Researcher: The target is chorismate mutase from Spirochaetota: MPILKKLLDVRGAISFKEDNYSSIESAILKFFSVFFNKNKLKNANILSVIVVAPPSLKSCYPCSILRKNGFTFPCITVSDILVDGTPQNILRFLIRIKSHRKVEALYLEEAENLLRNIDKNNTES

The starting nanobody, numbered sequentially like the target, is: QVQLVESGGGLVQPGGSLRLSCVASGFTVKNYIMNWFRQAPGKEREFVAGVSNTGGNTYYADSVKGRFTVSRDDAKNTVYLQMNSLKPEDTGVYYCKRLDVNDAEDLWGQGTQVTVSS

In silico complex, binder last:
């Protein structure tokens, strides 16, 4: 029987320490190093990535950092909306993936608080 | 042909230090993201630390931040993991990994055992 690969849209997030190239690169590389290993992924599995950056981010382009470090999948960075009380030190990801495995979302660093708030406020599957 | 060889593991008391080395052959580490992972008995491999392909940036698992330092020596084609203030929960086999997002399989070393025990 053929093994069917599924199209999945998976969310993730990580915090960064400061709005500078080094801190943003560290956050991005940590996220993708953990995400790829956890979910056994390679570039070929990734159809596209949207990086959602806080409106205040001005130091660098997250997708350029990914490309420079060998992540060749299509990637665009967009600005988040500004909602009162929302942390401004979080990069969020929407990742379109082709895989025969279940792929788990990943929330790292201070972004783990987003996961905890999702669990408290939403009971969706 | 291409390989990674870890060394520098051993038995150490809590609070001690070790420096692991990962020597690459058949390719240059300069152009790759290099990671350290570890595996305790009965557990999955977990991320420990990484260094960017540009060599100037490092990142760490929360459990090791402030205690471990990853570095790269391009002239020796070697990646290091300096482990300070070691704890029993740091016990495991430490693996060096070349992150090549295009290869079907990851390149891993054979690992070096670190045991933190009285």
């Amino acid at each position: 029987m053929p093994i069917l690969k599924k199209l999945l849209d998976v969310r993730g997030a990580i915090s960064f320490k400061e709005d500078n190239y080094s801190s943003i690169e560290s956050a991005i590389l940590k996220f993708f190093s953990v995400f790829f290993n956890k979910n056994k992924l390679k570039n070929a599995n990734i159809l596209s990535v949207i990086v959602v950056a806080p409106p205040s981010l001005k130091s660098c382009y997250p997708c350029s950092i990914l490309r420079k470090n060998g992540f060749t999948f299509p990637c665009i960075t967009v600005s988040d909306i500004l909602v009162d009380g929302t942390p401004q030190n979080i990069l969020r990801f929407l990742i379109r993936i082709k895989s025969h495995r279940k792929v788990e979302a990943l929330y790292l660093e201070e972004a783990e608080n987003l996961l905890r708030n999702i669990d408290k406020n939403n009971t969706e599957s | 042909q291409v390989q990674l060889v870890e060394s520098g593991g051993g038995l150490v008391q809590p609070g001690g230090s070790l420096r692991l080395s990962c020597v690459a052959s058949g390719f240059t580490v300069k152009n790759y993201i290099m990671n350290w992972f570890r595996q305790a008995p009965g557990k999955e491999r977990e991320f420990v630390a990484g260094v960017s392909n540009t060599g100037g940036n490092t990142y760490y698992a929360d459990s090791v931040k402030g205690r471990f330092t990853v570095s790269r020596d391009d002239a020796k084609n070697t990646v290091y993991l300096q482990m300070n203030s070691l704890k029993p929960e740091d016990t495991g086999v430490y693996y060096c990994k070349r992150l090549d997002v295009n290869d079907a399989e990851d390149l891993w070393g054979q690992g070096t055992q670190v045991t933190v025990s009285s």

Modeller: All structures and binding outcomes here are computed, with no experiments behind them.

Researcher: The first candidate has binder mutations N35K, T54S and V101A. N35 hydrogen-bonds to target S33, T54 grazes E25 and K68, and V101 packs against F36, N43 and F71. What's the predicted outcome?

Modeller: A large reduction, with no reliable pose. Alanine may cover the target's phenylalanines poorly, but any of the three could be responsible.

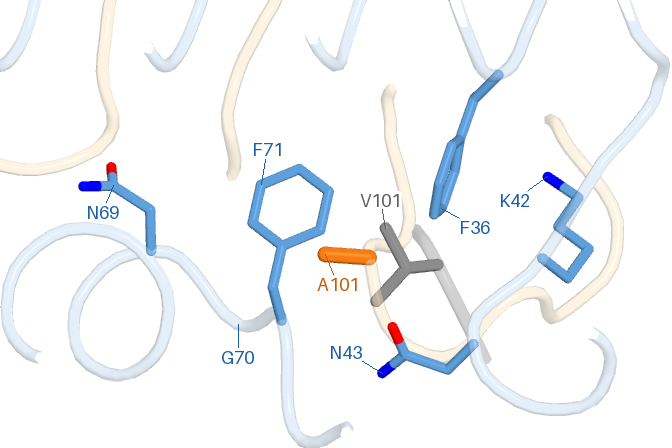
V101A near target F36, N43 and F71, with the old side chain gray, the new orange and the target blue. In every panel, a dashed line is a polar contact in that particular model; the description keeps to bonds found in a majority of the models.

Researcher: Are T54K, Y59Q and N102V likely to harm binding? Besides T54's light contact, Y59 lies against target S26, L29 and K30 and hydrogen-bonds to S33, while N102 bonds to N43.

Modeller: Yes, likely very harmful, and the placement is uncertain. Glutamine may be a poor substitute for a ring lying along a helix.

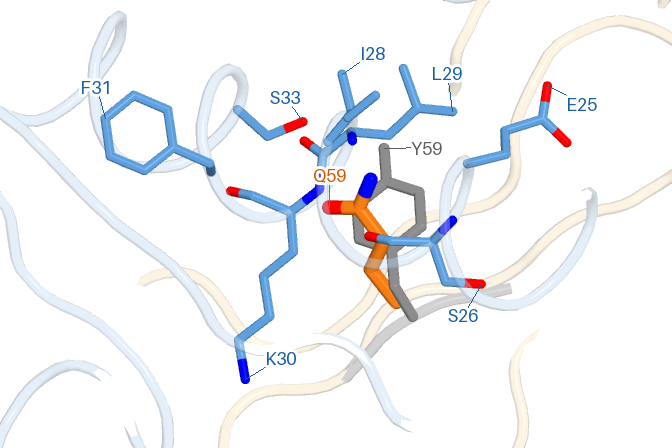
Y59Q beside target S26, L29, K30 and S33.

Researcher: S52 brushes target E25, L29 and N69; N57 hydrogen-bonds to S22, E25 and S26. Do S52D and N57T hold the target more firmly?

Modeller: No, far less firmly in the prediction, with no convincing pose. Aspartate could repel target E25, and threonine may not reach asparagine's partners.

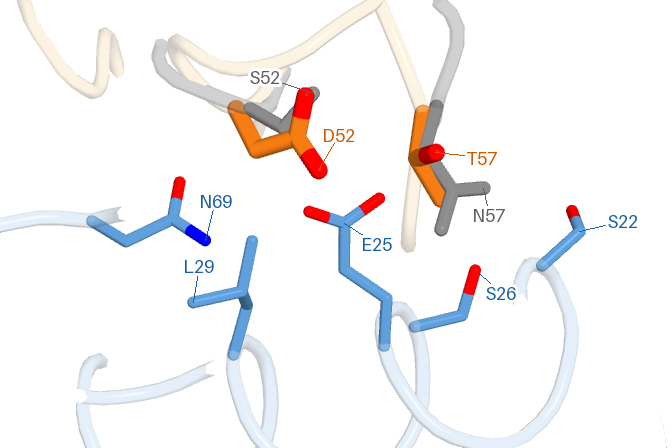
N57T and S52D near target S22, E25 and S26.

Researcher: What comes of Y59T with V101Y, replacing the ring on target L29 and the valine against F36 and F71?

Modeller: A large predicted loss, without a settled pose. Threonine probably covers too little, or tyrosine crowds the valine's site.

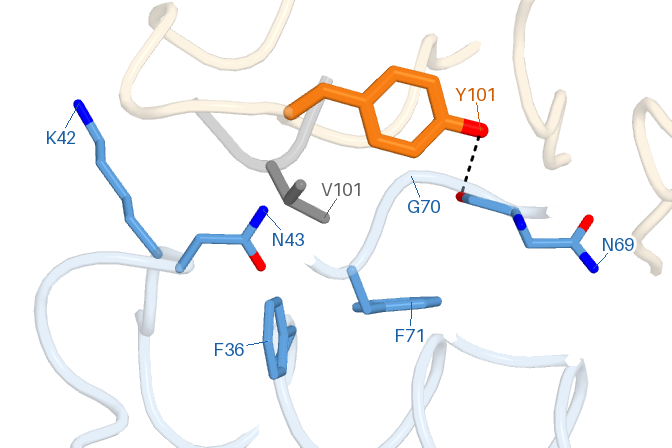
V101Y near target F36, N43 and F71.

Researcher: I33 packs against target N69 and F71, and D100's backbone bonds to K42. Would I33T with D100N hurt?

Modeller: No, likely beneficial, and this becomes the working design. T33 hydrogen-bonds to target N69, while N100 only skims N43, N69 and G70. Binder L99 now meets target F71, and binder R45 and S52 bond to N37 and E25. The gain may come from this rearrangement, although binder Y59 and N102 lose hydrogen bonds.

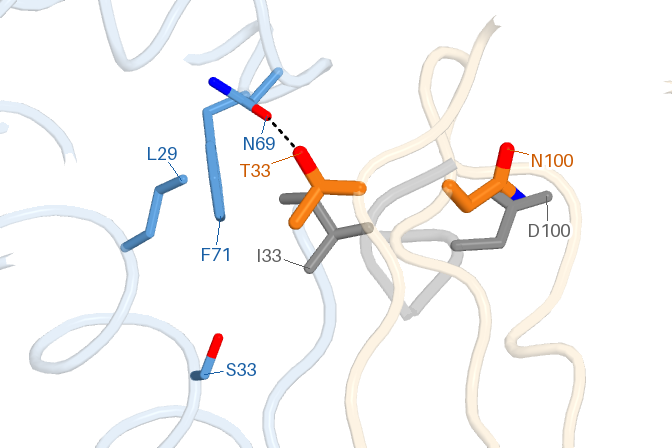
I33T and D100N, with target N69 and F71.

Researcher: Now T33 bonds to target N69, L99 rests on N69 and F71, and N102 has no lasting partner. Do T33I, L99M and N102G tighten binding?

Modeller: Yes, it's predicted tighter, and all three carry forward with N100. I33 again packs against target N69 and F71. M99 reaches F32, S33, F36 and F71, and G102 bonds backbone to backbone with G70. Flexible methionine plausibly suits that aromatic patch, though its share isn't isolated.

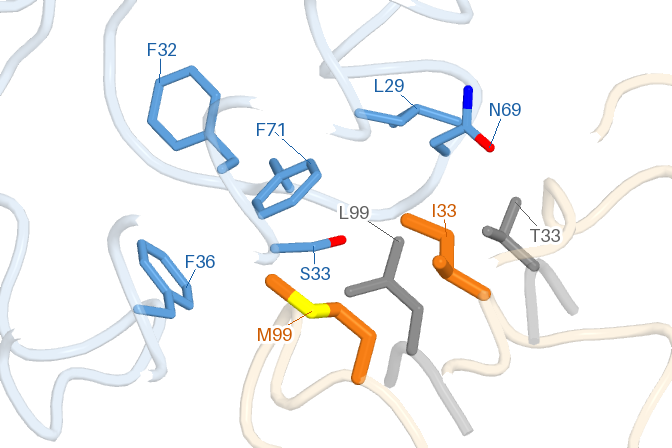
L99M and T33I near target F32, F36, N69 and F71.

Researcher: What about N57S and M99F? N57 bonds to target S22, E25 and S26, and M99 sits in that aromatic patch.

Modeller: No meaningful predicted shift, so the working design stays. S57 still bonds to target S22 and E25, while F99 keeps F36 and F71. Each apparently preserves enough of the old role.

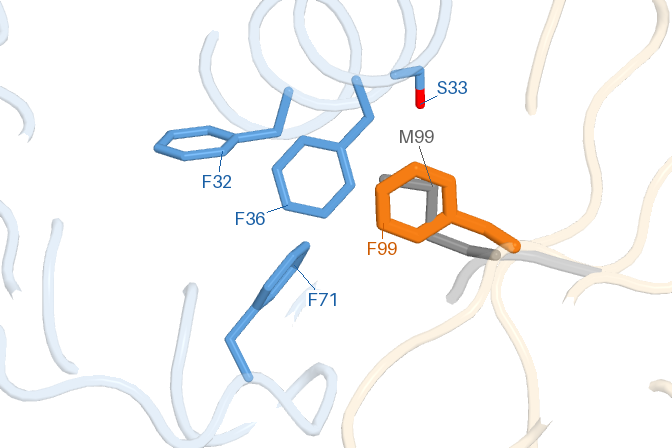
M99F against target F32, S33, F36 and F71.

Researcher: Are N53F, Y59F and G102D harmful? N53 bonds to target K68 and N69, Y59 to S33, and G102 to G70.

Modeller: Yes, likely severely. F53 and F59 still pack against the target, but D102 makes only glancing contact, and all those hydrogen bonds disappear. Their combined loss may matter, since Y59's bond has vanished before without a predicted penalty.

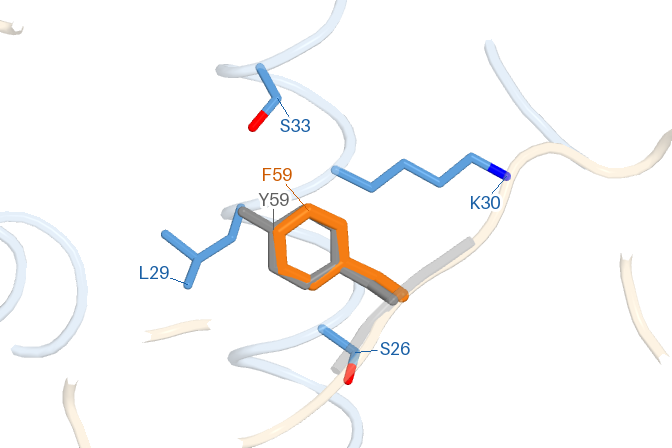
Y59F beside target S26, L29, K30 and S33.

Researcher: G102 has its bond to target G70, and E105 forms a salt bridge with K42. Do G102K and E105R give a firmer grip?

Modeller: No, about as firm in the model, so neither is kept. K102 retains the backbone bond and adds packing on target T72, while R105 has no stable partner. The salt bridge seems dispensable, or the new packing offsets it.

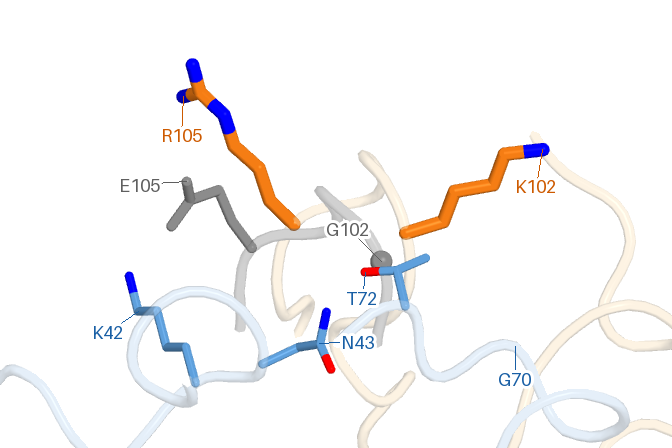
G102K and E105R near target K42, G70 and T72.

Researcher: What's the outcome of N57Y, V101S and D106T? N57 bonds to target S22, E25 and S26, V101 now rests on G70 and F71, and D106 grazes L41.

Modeller: A steep predicted drop, with no trustworthy pose. Tyrosine may crowd the polar site, and serine gives up nonpolar packing.

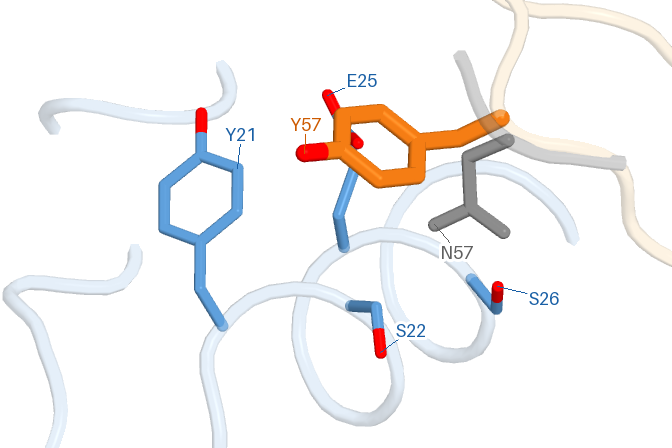
N57Y near target S22, E25 and S26.

Researcher: I33 and V101 both touch target F71. Would I33H with V101Y be damaging?

Modeller: Yes, likely very damaging, and no clear pose emerges. Two rings may not fit where compact side chains sat.

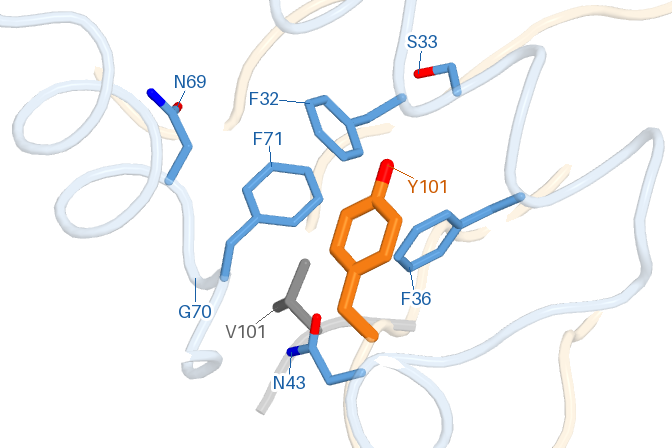
V101Y near target F36, G70 and F71.

Researcher: Do I33D, Y59L and N100D bind more firmly? I33 covers target N69 and F71, Y59 covers L29, and N100 now packs against F36 and K42 and bonds to the L41 and N43 backbones.

Modeller: No, predicted binding is much weaker, with the pose unresolved. Burying aspartate against target F71 could be costly, as could losing the binder's tyrosine.

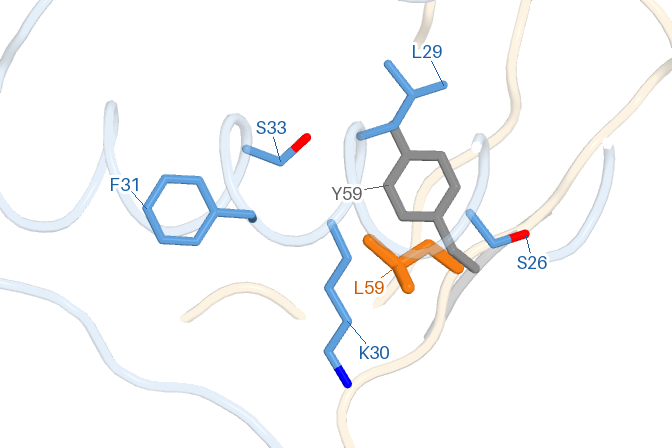
Y59L beside target S26, L29 and K30.

Researcher: What do N53H and N57K do? N53 bonds to target K68 and N69, and N57 to S22, E25 and S26.

Modeller: They sharply reduce predicted binding. H53 keeps the bond to target K68 but loses the one to N69, and K57 bonds only to S22. Despite its charge, lysine doesn't pair with E25, perhaps because it is too long.

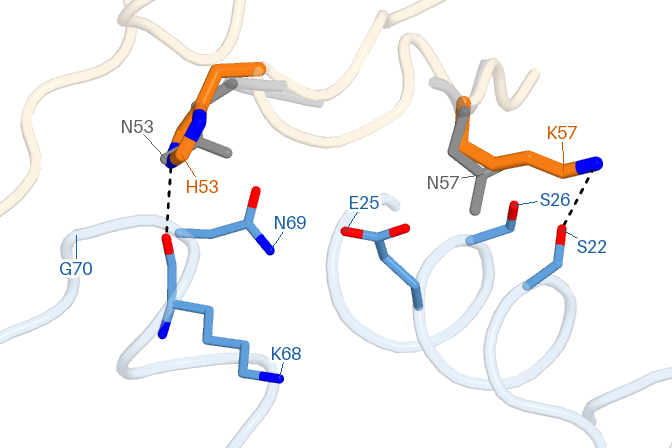
N57K and N53H near target S22, E25, K68 and N69.

Researcher: Is I33D with N100Y harmful? I33 contacts target N69 and F71, and N100 lies against F36 and K42.

Modeller: Yes, likely very harmful, with no dependable pose. Charge beside target F71 is again a suspect, as is tyrosine's bulk.

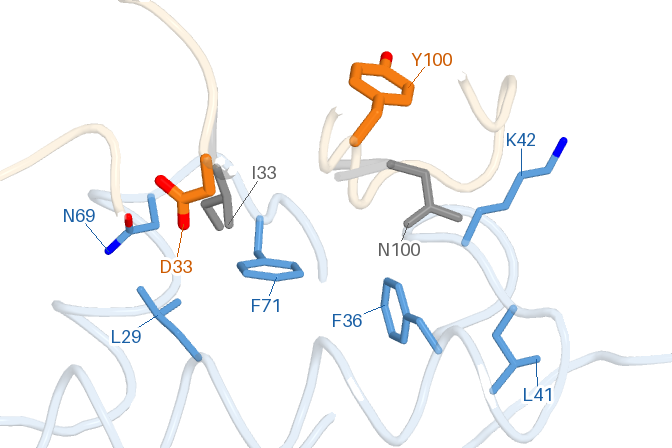
N100Y and I33D near target F36, K42 and F71.

Researcher: Is the hold firmer with I33N, N100D and G102D? The old residues meet target F71, N43 and G70, respectively.

Modeller: No, far looser by prediction, and the placement is unclear. Two nearby acids might disturb the CDR3 loop, though the starting design accommodates D100.

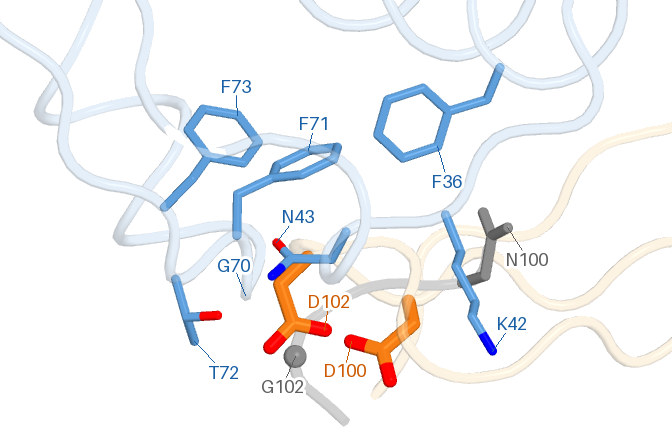
N100D and G102D near target K42, N43 and G70.

Researcher: What follows from S52K, Y59V and M99F? S52 skims target E25, L29 and N69, Y59 lies along L29, and M99 meets the phenylalanines.

Modeller: A large predicted decline, with no credible pose. F99 was tolerated earlier, so suspicion falls on lysine's bulk or the missing ring at binder 59.

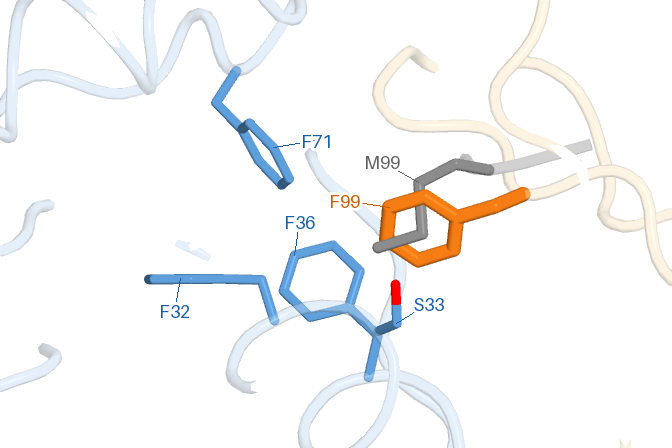
M99F near target F32, F36 and F71.

Researcher: Would I33W, Y59M and G102A hurt? They replace contacts with target F71, L29 and G70, respectively.

Modeller: Yes, likely a great deal, and the pose is uncertain. Tryptophan may be too big, or methionine may not replace a flat ring.

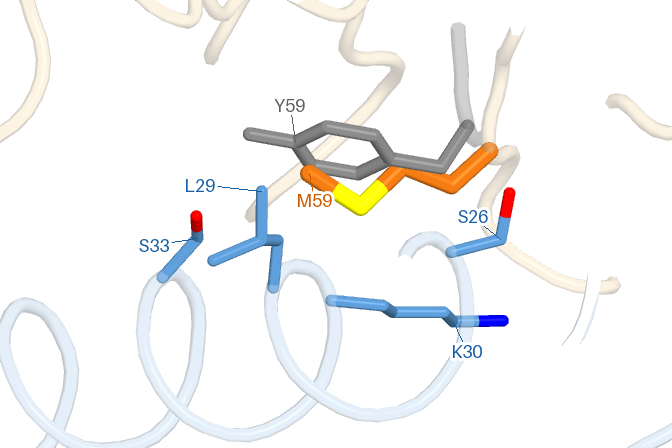
Y59M beside target S26, L29 and K30.

Researcher: Binder V29 and G55 make no consistent target contact. Do V29F and G55S bind more firmly?

Modeller: Yes, more firmly in the prediction, and both are kept. S55 hydrogen-bonds to target E25, and binder S52 and T54 take over N69 from N53. The added hydroxyl may help anchor CDR2. F29 still has no regular partner, so contacts don't explain any effect it has.

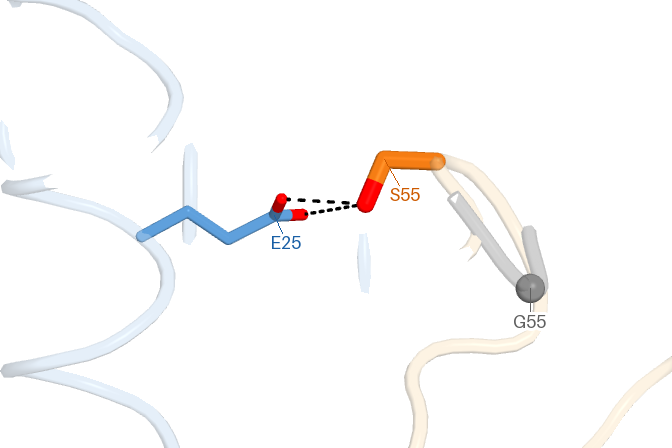
G55S beside target E25, with the old binder laid onto the new pose.

Researcher: Which design is best overall?

Modeller: That last one, with V29F, G55S, L99M, D100N and N102G. It has a confident modelled interface and far better predicted binding than the start: QVQLVESGGGLVQPGGSLRLSCVASGFTFKNYIMNWFRQAPGKEREFVAGVSNTSGNTYYADSVKGRFTVSRDDAKNTVYLQMNSLKPEDTGVYYCKRMNVGDAEDLWGQGTQVTVSS

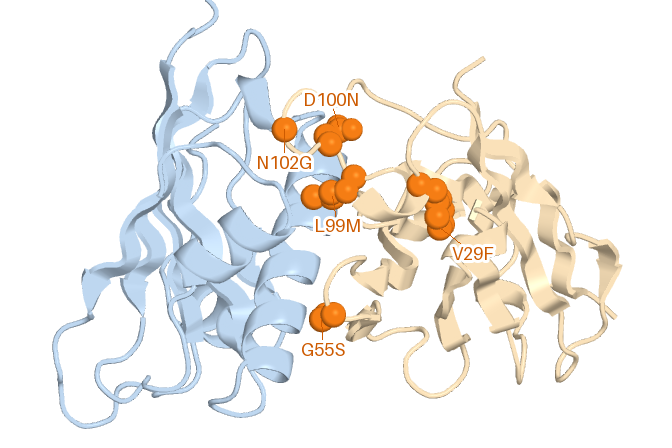
The final complex, target pale blue and binder pale orange, with changed side chains as orange spheres.

Researcher: What does this target want from a binder?

Modeller: The predictions favor nonpolar cover for target F32, F36 and F71, from methionine at binder 99, where phenylalanine is also tolerated, and valine at 101. Binder N100 and G102 bond to the neighboring target backbone. Isoleucine at 33 suits target L29 and N69, though threonine also appears in an improved candidate.

They favor small polar residues at binder 52, 54, 55 and 57, facing target S22, E25 and N69, and tyrosine at 59 along the helix. Binder N35, F37 and F47 meet that helix too, while D62 and K65 pair with target K30 and E109.

They disfavor replacing binder Y59 or V101, rings or charge at 33, charge at 52, bulk at 57 and aspartate at 102. Every candidate combines mutations, so these single-position preferences remain inferences.